# A minibinder against hemerythrin

The target was hemerythrin from a protostome, a member of a family of non-heme iron proteins known for carrying oxygen.

Target sequence: MVNYAVPEPYRWETSFMVFYERLDDEHKGLFQSLFSIGTNRDSKAALKKCQDLMVGHFNYEQGIMSRANYSGFKEHKEIHDGFIAHLSKLTTPVSDEEVFYCKNWLAQHIKNIDFAYRGKL

The starting binder had 71 residues: DEPIDPAALSPAERRRFRRWIRRMARAYREQAREAGVALSRRGFLDYLRLSARYSAEGARFYRAYLRQLRQ

Computed backbone of the complex, before any changes:
């Protein structure tokens, strides 16, 4: 595992590209949702939207991996399930520590885990 | 850490500090627009504080900004 830089400002950059149009678009939305909970830490609606977008994205991404018979699918899904379990326990106000954790998690996940499926789906 | 008096910054540091604030304010406004989030001083301060955790220079400039607001 490499410890990649978290972008400052926190925004999707082309260095995060996985080269699947919808997945890249969904990743952009995830960055936006983490921005929202970071700047609206009391908002239950922002937290709920972030949770829903992560679940929806992970389900879509896993569907593509499954249909392609991607060999890393099982391990990748386990990672997703762990993060969803973590997100489900968050409450408002979302602490700075939790916002930082989630922002770092997404950046590391894309570059360390998602990058493995590039060209294989 | 504690606020840092902006006057303690060197001239070169003050120029980088001003550029950093402008860049961060622009990024905050653009991302808020994209996300449908209303702009607020509190939201911008949260944005800066969280961003500052990723670099020593950002942390230093955030603390300078806090001191500037007290003036």

The site combined helices and loops. The target's Phe35, Thr39, Val99 and Phe100 offered packing surfaces on the helices, while its loops presented Pro9 and the charged Glu8, Arg11, Arg41 and Asp42. The binder met this surface with its first two helices and the loop between them.

All structures and effects described here were computed, and no outcome came from an experiment. Each mutant was built on, and compared with, the best design at that point, called the incumbent.

## Y28F, R49A and R53M

As a result of Y28F, R49A and R53M, much predicted affinity was lost. The binder's Tyr28 had rested against the target's Phe35 and Thr39. On binder helix 2, Arg49 had paired with target Asp96, despite lying near the like-charged target Arg41, and Arg53 had leaned on target Phe100. The mutant, lacking a hydroxyl and two positive charges, could not be placed reliably, and no single replacement could be blamed.

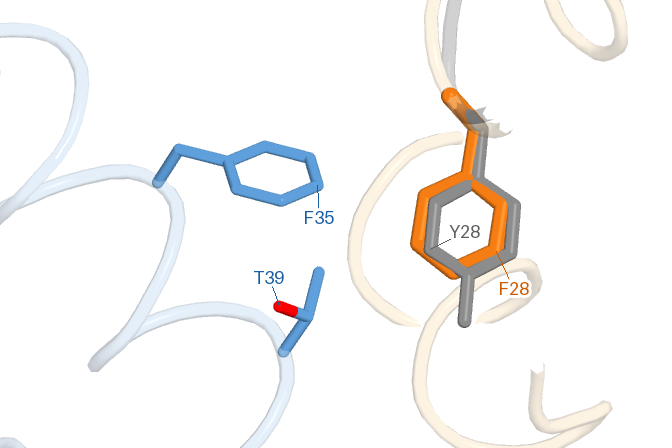
Y28F overlaid on the earlier pose, with the old side chain gray, the new one orange, and target Phe35 and Thr39 blue. Throughout, dashed lines are the polar contacts of just the one model drawn; some don't hold up in repeat predictions, and the text doesn't count them.

## R23F, E30Q and R53I

Following R23F, E30Q and R53I, predicted binding was reduced. The binder's neutral Gln30 only grazed target Arg11, where Glu30 had formed a salt bridge, and neither Phe23 nor Ile53 found a lasting partner. These losses may have outweighed new packing of binder Ala35 and Val37 against target Phe35.

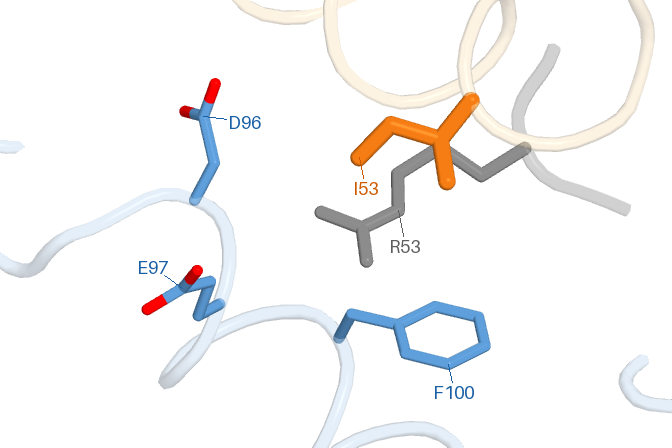
R53I beside target Asp96, Glu97 and Phe100.

## E30K, E34D and D46A

With E30K, E34D and D46A, the modelled complex seemed more loosely bound. The binder gave up the salt bridges from Glu30 to target Arg11 and from Asp46 to target Arg41, the likeliest cause. Its residue 34 remained in marginal contact with target Gln32.

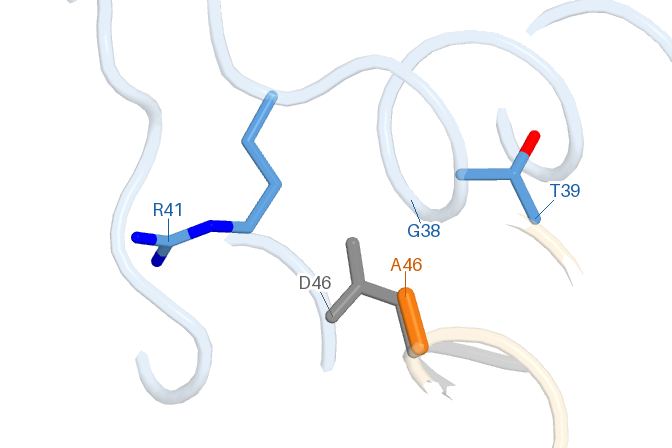
D46A with target Gly38, Thr39 and Arg41.

## A32L, V37L and G58N

In the case of A32L, V37L and G58N, predicted binding suffered severely, and no dependable arrangement emerged. The binder's Ala32 had sat against target Phe35 and its Val37 against target Ser36, while Gly58, in helix 3, had no regular partner. Crowding at the interface or within the binder was plausible, but this mutant could not separate the causes.

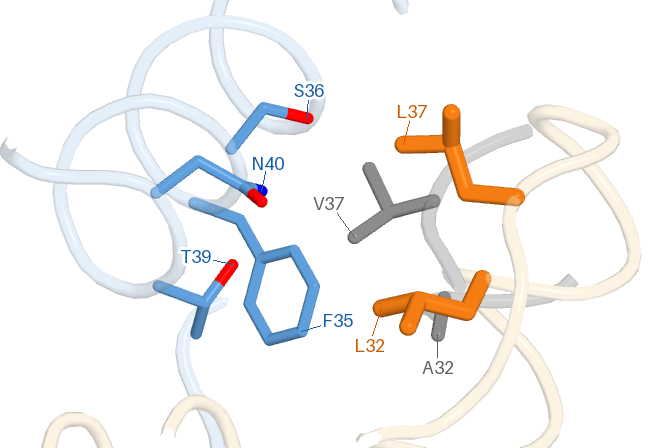
A32L and V37L near target Phe35, Ser36, Thr39 and Asn40.

## V37L

As a result of V37L alone, predicted affinity was gained, and the mutant became the incumbent. The longer loop residue packed against target Asn40, where valine had met Ser36. Hydrogen bonds also appeared from binder Gln31 to target Gln32 and from binder Tyr54 to the backbone of target Phe100. The preceding loss therefore probably involved A32L, G58N or both.

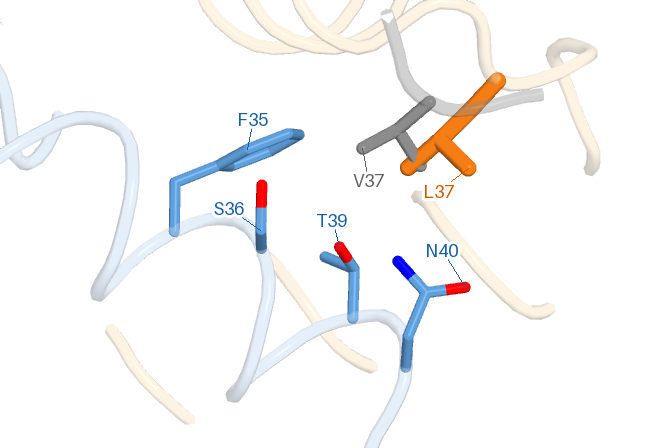
V37L with target Phe35, Ser36, Thr39 and Asn40.

## E30R

Following E30R, predicted binding was sharply reduced, and the binder's position became uncertain. The replacement put a positive charge on helix 1 where Glu30 had paired with target Arg11. Together with the mutants carrying glutamine or lysine here, it suggested that the negative charge mattered.

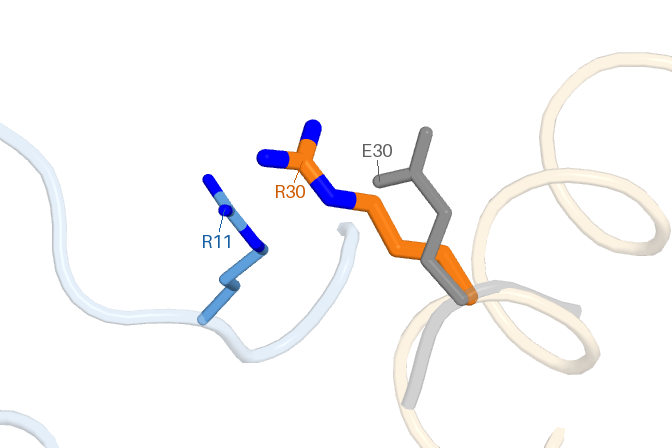
E30R and target Arg11.

## R23E, Y28E and A52K

With R23E, Y28E and A52K, the modelled complex seemed far more loosely bound and had no trustworthy geometry. The binder's Arg23 had hydrogen-bonded to the backbone of target Glu8 and lain against Pro9. Its Tyr28 had covered target Phe35, and its Ala52 had made no consistent contact. Carboxylates beside an acid and a nonpolar ring would be unfavorable, although neither was tested alone.

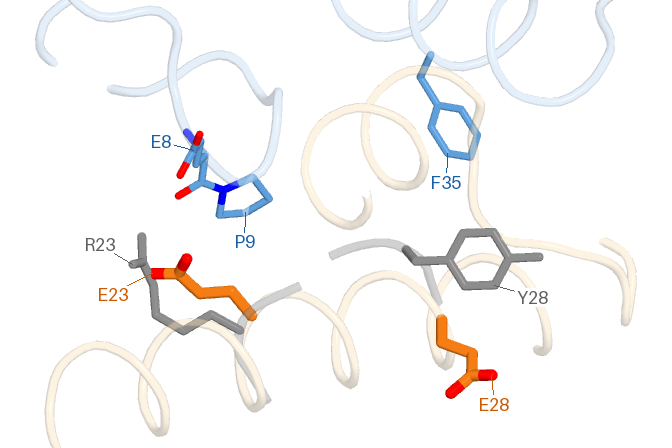
R23E and Y28E superimposed on the earlier pose, with target Glu8, Pro9 and Phe35.

## Y28L

As for Y28L, predicted binding suffered greatly, leaving no well-defined complex. Leucine kept this helix 1 position hydrophobic but removed the ring that had met target Phe35. The contact apparently depended on the size or flat shape of an aromatic side chain.

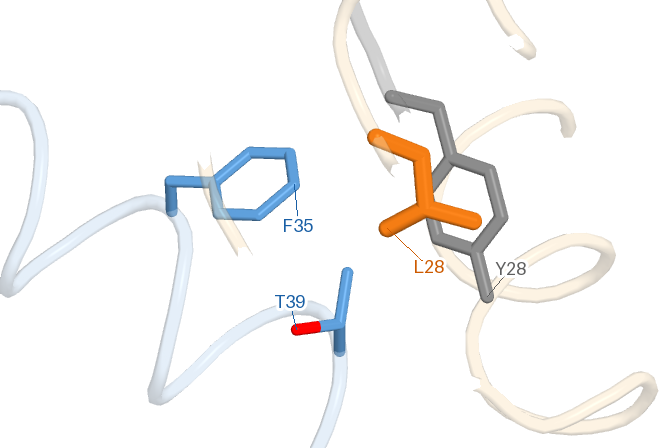
Y28L beside target Phe35 and Thr39.

## D46L

As a result of D46L, predicted affinity was gained, and the replacement was carried forward. In the incumbent, Asp46 on helix 2 no longer made its original salt bridge and merely brushed target Gly38. Leucine packed against target Thr39 and Arg41, probably using the threonine's methyl group and the arginine's hydrocarbon stem. Binder Ser51 also took over from Ser55 in hydrogen-bonding to target Glu8.

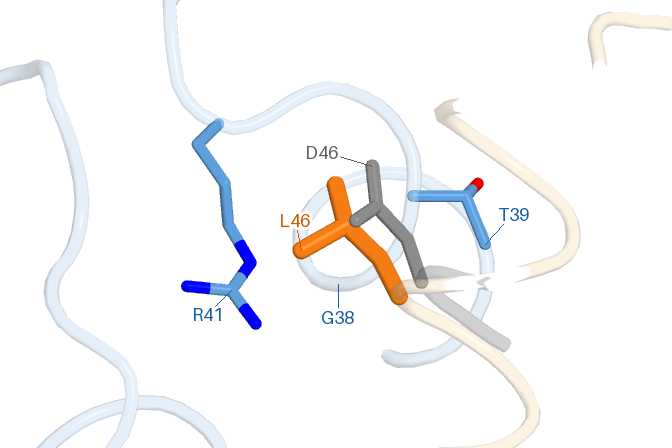
D46L among target Gly38, Thr39 and Arg41.

## S51Y

Following S51Y, predicted binding was greatly reduced, and the binder could not be positioned with confidence. Its Ser51, on helix 2, had both touched and hydrogen-bonded to target Glu8. Tyrosine also carries a hydroxyl, but on a ring that was probably too large for so close an approach.

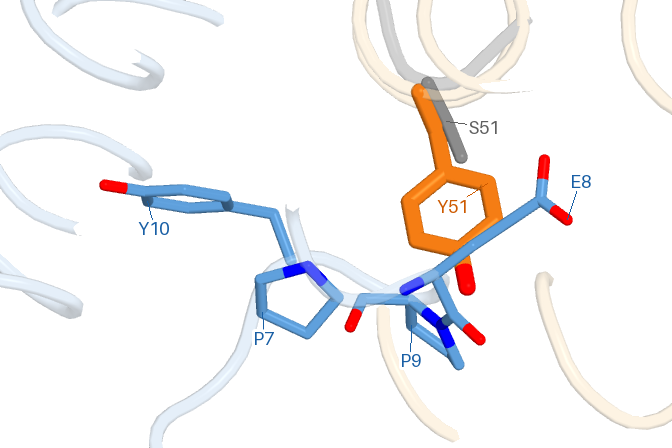
S51Y laid onto the earlier pose, with target Pro7, Glu8, Pro9 and Tyr10.

## M24F

With M24F, the modelled complex seemed more tightly bound, and this mutant became the incumbent. The helix 1 residue still contacted target Glu8 and Pro9, but a rigid aromatic face may have suited proline better than flexible methionine did.

The surroundings shifted too. Binder Tyr47 gained a hydrogen bond to the backbone of target Tyr10, and binder Leu50 and Tyr54 gained packing against target Asp96 and Glu8, respectively. Binder Trp20 let go of Glu8, and the backbone of binder Gln31 lost its bond to target Gln32.

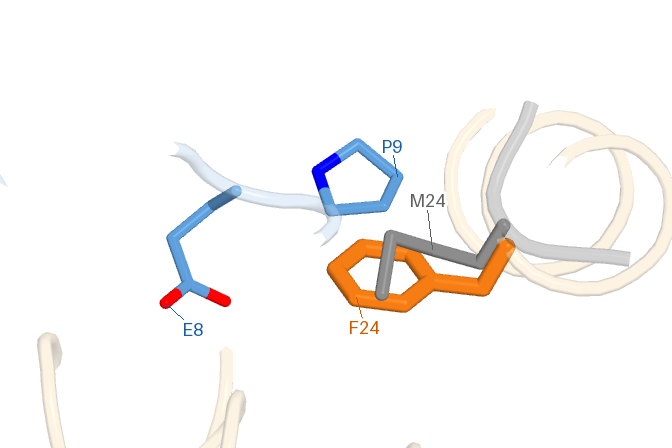
M24F with target Glu8 and Pro9.

## L37E

In the case of L37E, predicted binding was essentially unaffected, and the incumbent stood. The binder's Leu37, by then lying against target Phe35 and Ser36, gave way to a glutamate that hydrogen-bonded to target Ser36 and Asn40. Binder Arg23 also settled against target Pro9. Polar bonds seemed a roughly even trade for packing at this loop position.

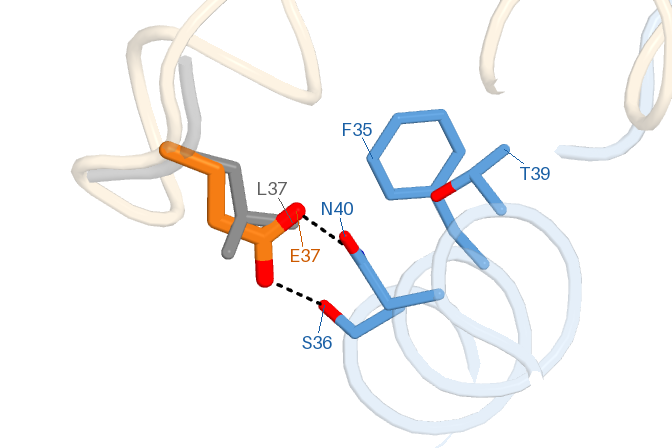
L37E near target Phe35, Ser36, Thr39 and Asn40.

## A35H

As a result of A35H, a great deal of predicted affinity was lost, along with any reliable placement. The binder's Ala35, late in helix 1, had fitted against target Gln32. A bulky imidazole ring may not have been accommodated there.

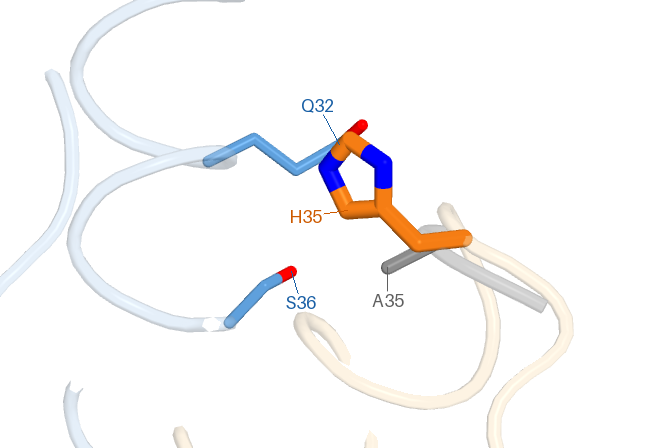
A35H overlaid on the earlier pose, with target Gln32 and Ser36.

## Y28F, E34L and A35N

Following Y28F, E34L and A35N, predicted binding was reduced. The binder's Phe28 preserved the packing against target Phe35 and Thr39, and its Asn35 added a hydrogen bond to target Ser36. However, binder Leu34 exchanged a salt bridge with target Arg11 for packing against Gln32, and binder Gln31 lost its bond to the backbone of target Tyr10. Those polar losses offered a possible explanation.

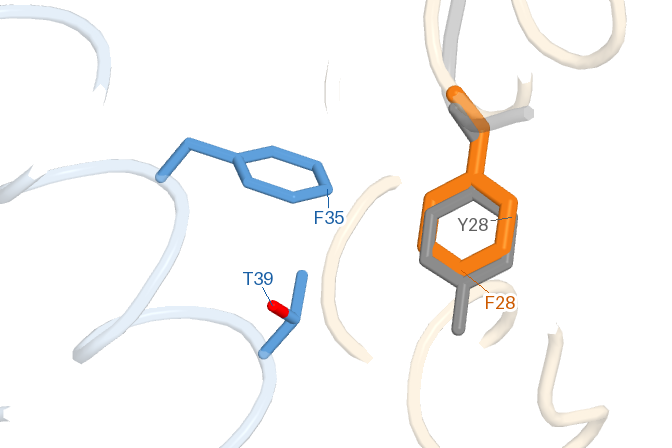
Y28F with target Phe35 and Thr39.

## A35N, L37E and G58M

With A35N, L37E and G58M, the modelled complex seemed more tightly bound, and all three replacements entered the incumbent. Binder Asn35 hydrogen-bonded to both the backbone and side chain of target Gln32, and binder Glu37 to target Ser36 and Asn40. Binder Gln31 also gained bonds and packing with Gln32, while Leu50 left target Asp96.

This polar network plausibly helped, but the credit could not be divided. L37E alone had been neutral, and Met58, though lacking a stable target contact, might have acted through the binder's fold.

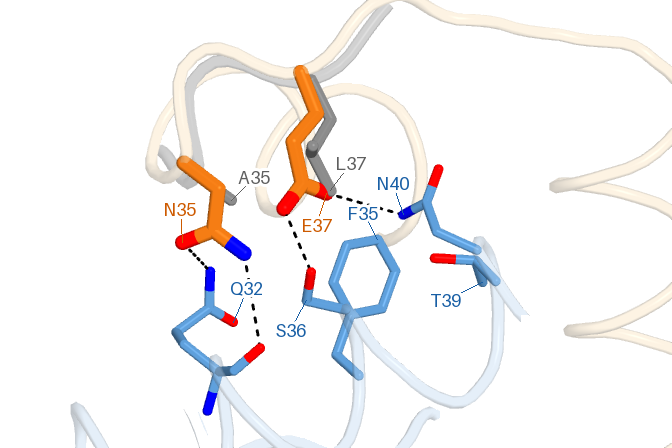
L37E and A35N with target Gln32, Phe35, Ser36, Thr39 and Asn40.

## Q31R

As for Q31R, predicted binding suffered heavily, and no convincing complex formed. From helix 1, Gln31 had hydrogen-bonded to the target's Tyr10 backbone and Gln32 while packing against its Arg11 and Phe35. Arginine removed the amide and would have brought a longer, positive side chain close to Arg11.

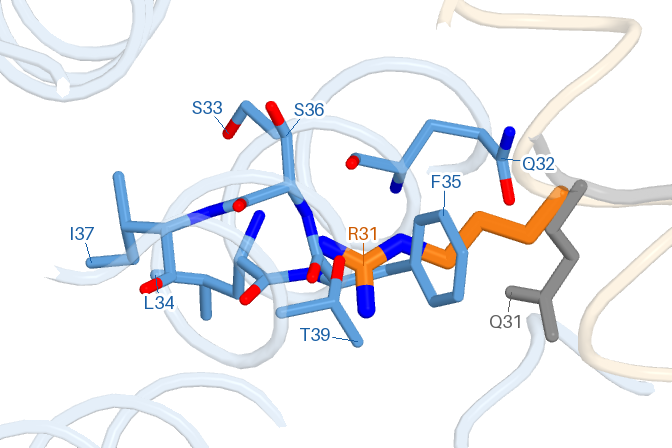
Q31R superimposed on the earlier pose, with target residues including Gln32, Phe35 and Ser36.

## G43N

As a result of G43N, much predicted affinity was lost. Gly43 on binder helix 2 had scarcely reached target Thr39, whereas asparagine packed against it and hydrogen-bonded to its backbone. Yet binder Gln31 lost its bonds and packing with target Gln32. The added side chain may have shifted the binder, gaining a local contact at greater cost elsewhere.

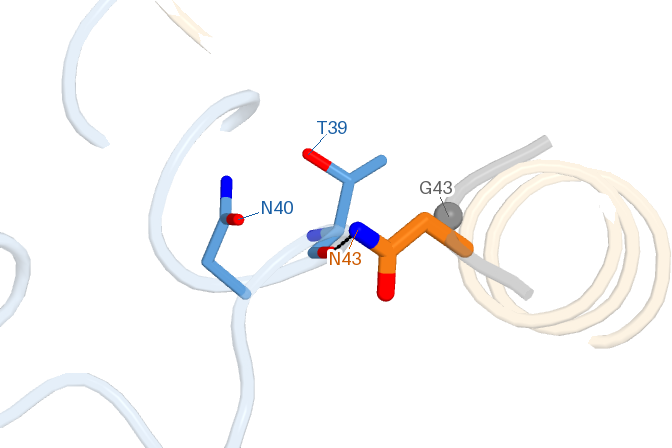
G43N beside target Thr39 and Asn40.

## Q31Y

Following Q31Y, predicted binding was strongly reduced, and the binding mode was unresolved. Tyrosine probably could not reproduce the links from binder Gln31 to target Tyr10 and Gln32. Since it is uncharged, the result suggested that this position selected for shape and hydrogen bonding, beyond any repulsion felt by arginine.

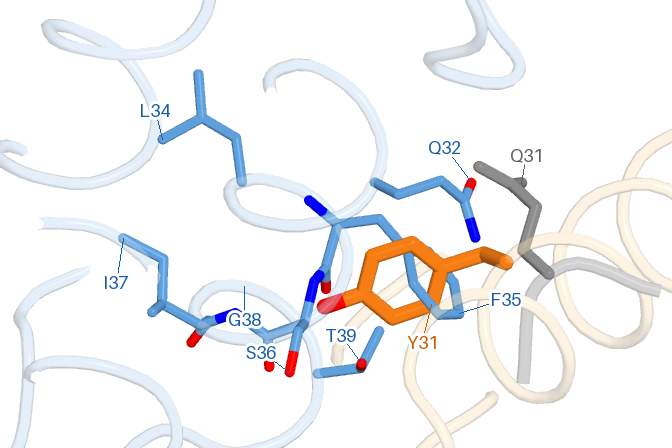
Q31Y laid onto the earlier pose, with target residues including Gln32, Phe35 and Thr39.

## F24A

With F24A, the modelled complex seemed much more loosely bound. Binder Ala24 no longer held contact with target Glu8 and Pro9, and binder Gln31 disengaged from target Gln32. A regained hydrogen bond from binder Ser51 to Glu8 did not compensate. The order of alanine, methionine and phenylalanine suggested that this position benefited from a broad nonpolar surface.

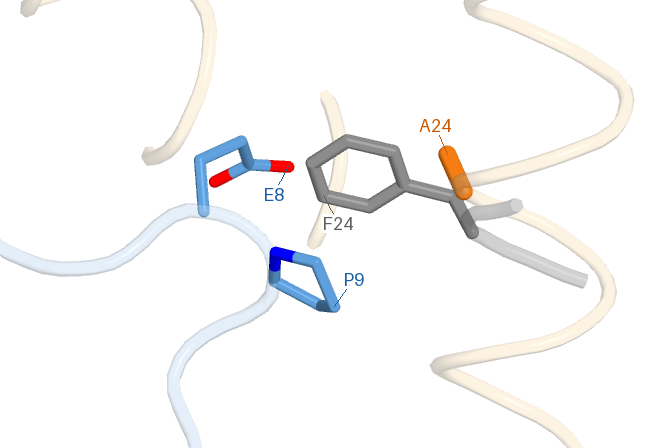
F24A beside target Glu8 and Pro9.

## The resulting design

The best design carried M24F, A35N, V37E (by way of leucine), D46L and G58M. It was predicted to bind far better than the starting design, and its interface was modelled with confidence.

Final sequence: DEPIDPAALSPAERRRFRRWIRRFARAYREQARENGEALSRRGFLLYLRLSARYSAEMARFYRAYLRQLRQ

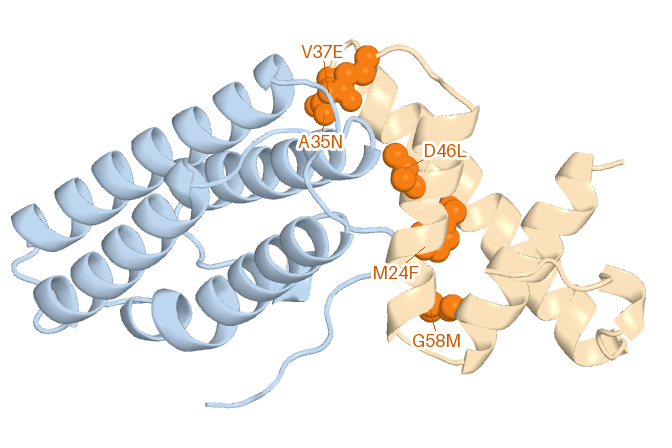
The whole final complex, with the target pale blue, the binder pale orange, and side chains that differ from the start as orange spheres.

## What this target wants from a binder

On binder helix 1, the predictions favored aromatic residues at 24 and 28, against target Pro9 and Phe35 respectively, and glutamine at 31 to link target Tyr10 and Gln32. They favored glutamate facing target Arg11 at binder position 30 and, less certainly, 34. Binder Asn35 and Glu37 suited the polar patch of target Gln32, Ser36 and Asn40, although their advantage appeared only together and alongside Met58.

On binder helix 2, the predictions favored leucine at 46, against target Thr39 and Arg41, and small residues at 43 and 51. The binder's Tyr47, Leu50 and Tyr54 supplied further packing, and its Arg42, Arg49 and Arg53 paired with target Asp42, Asp96 and Glu97, but none of these was tested singly.

The predictions disfavored positive charge near target Arg11, loss of either ring at binder positions 24 and 28, histidine at 35, and added bulk at 31, 43 or 51, even where it brought a new hydrogen bond.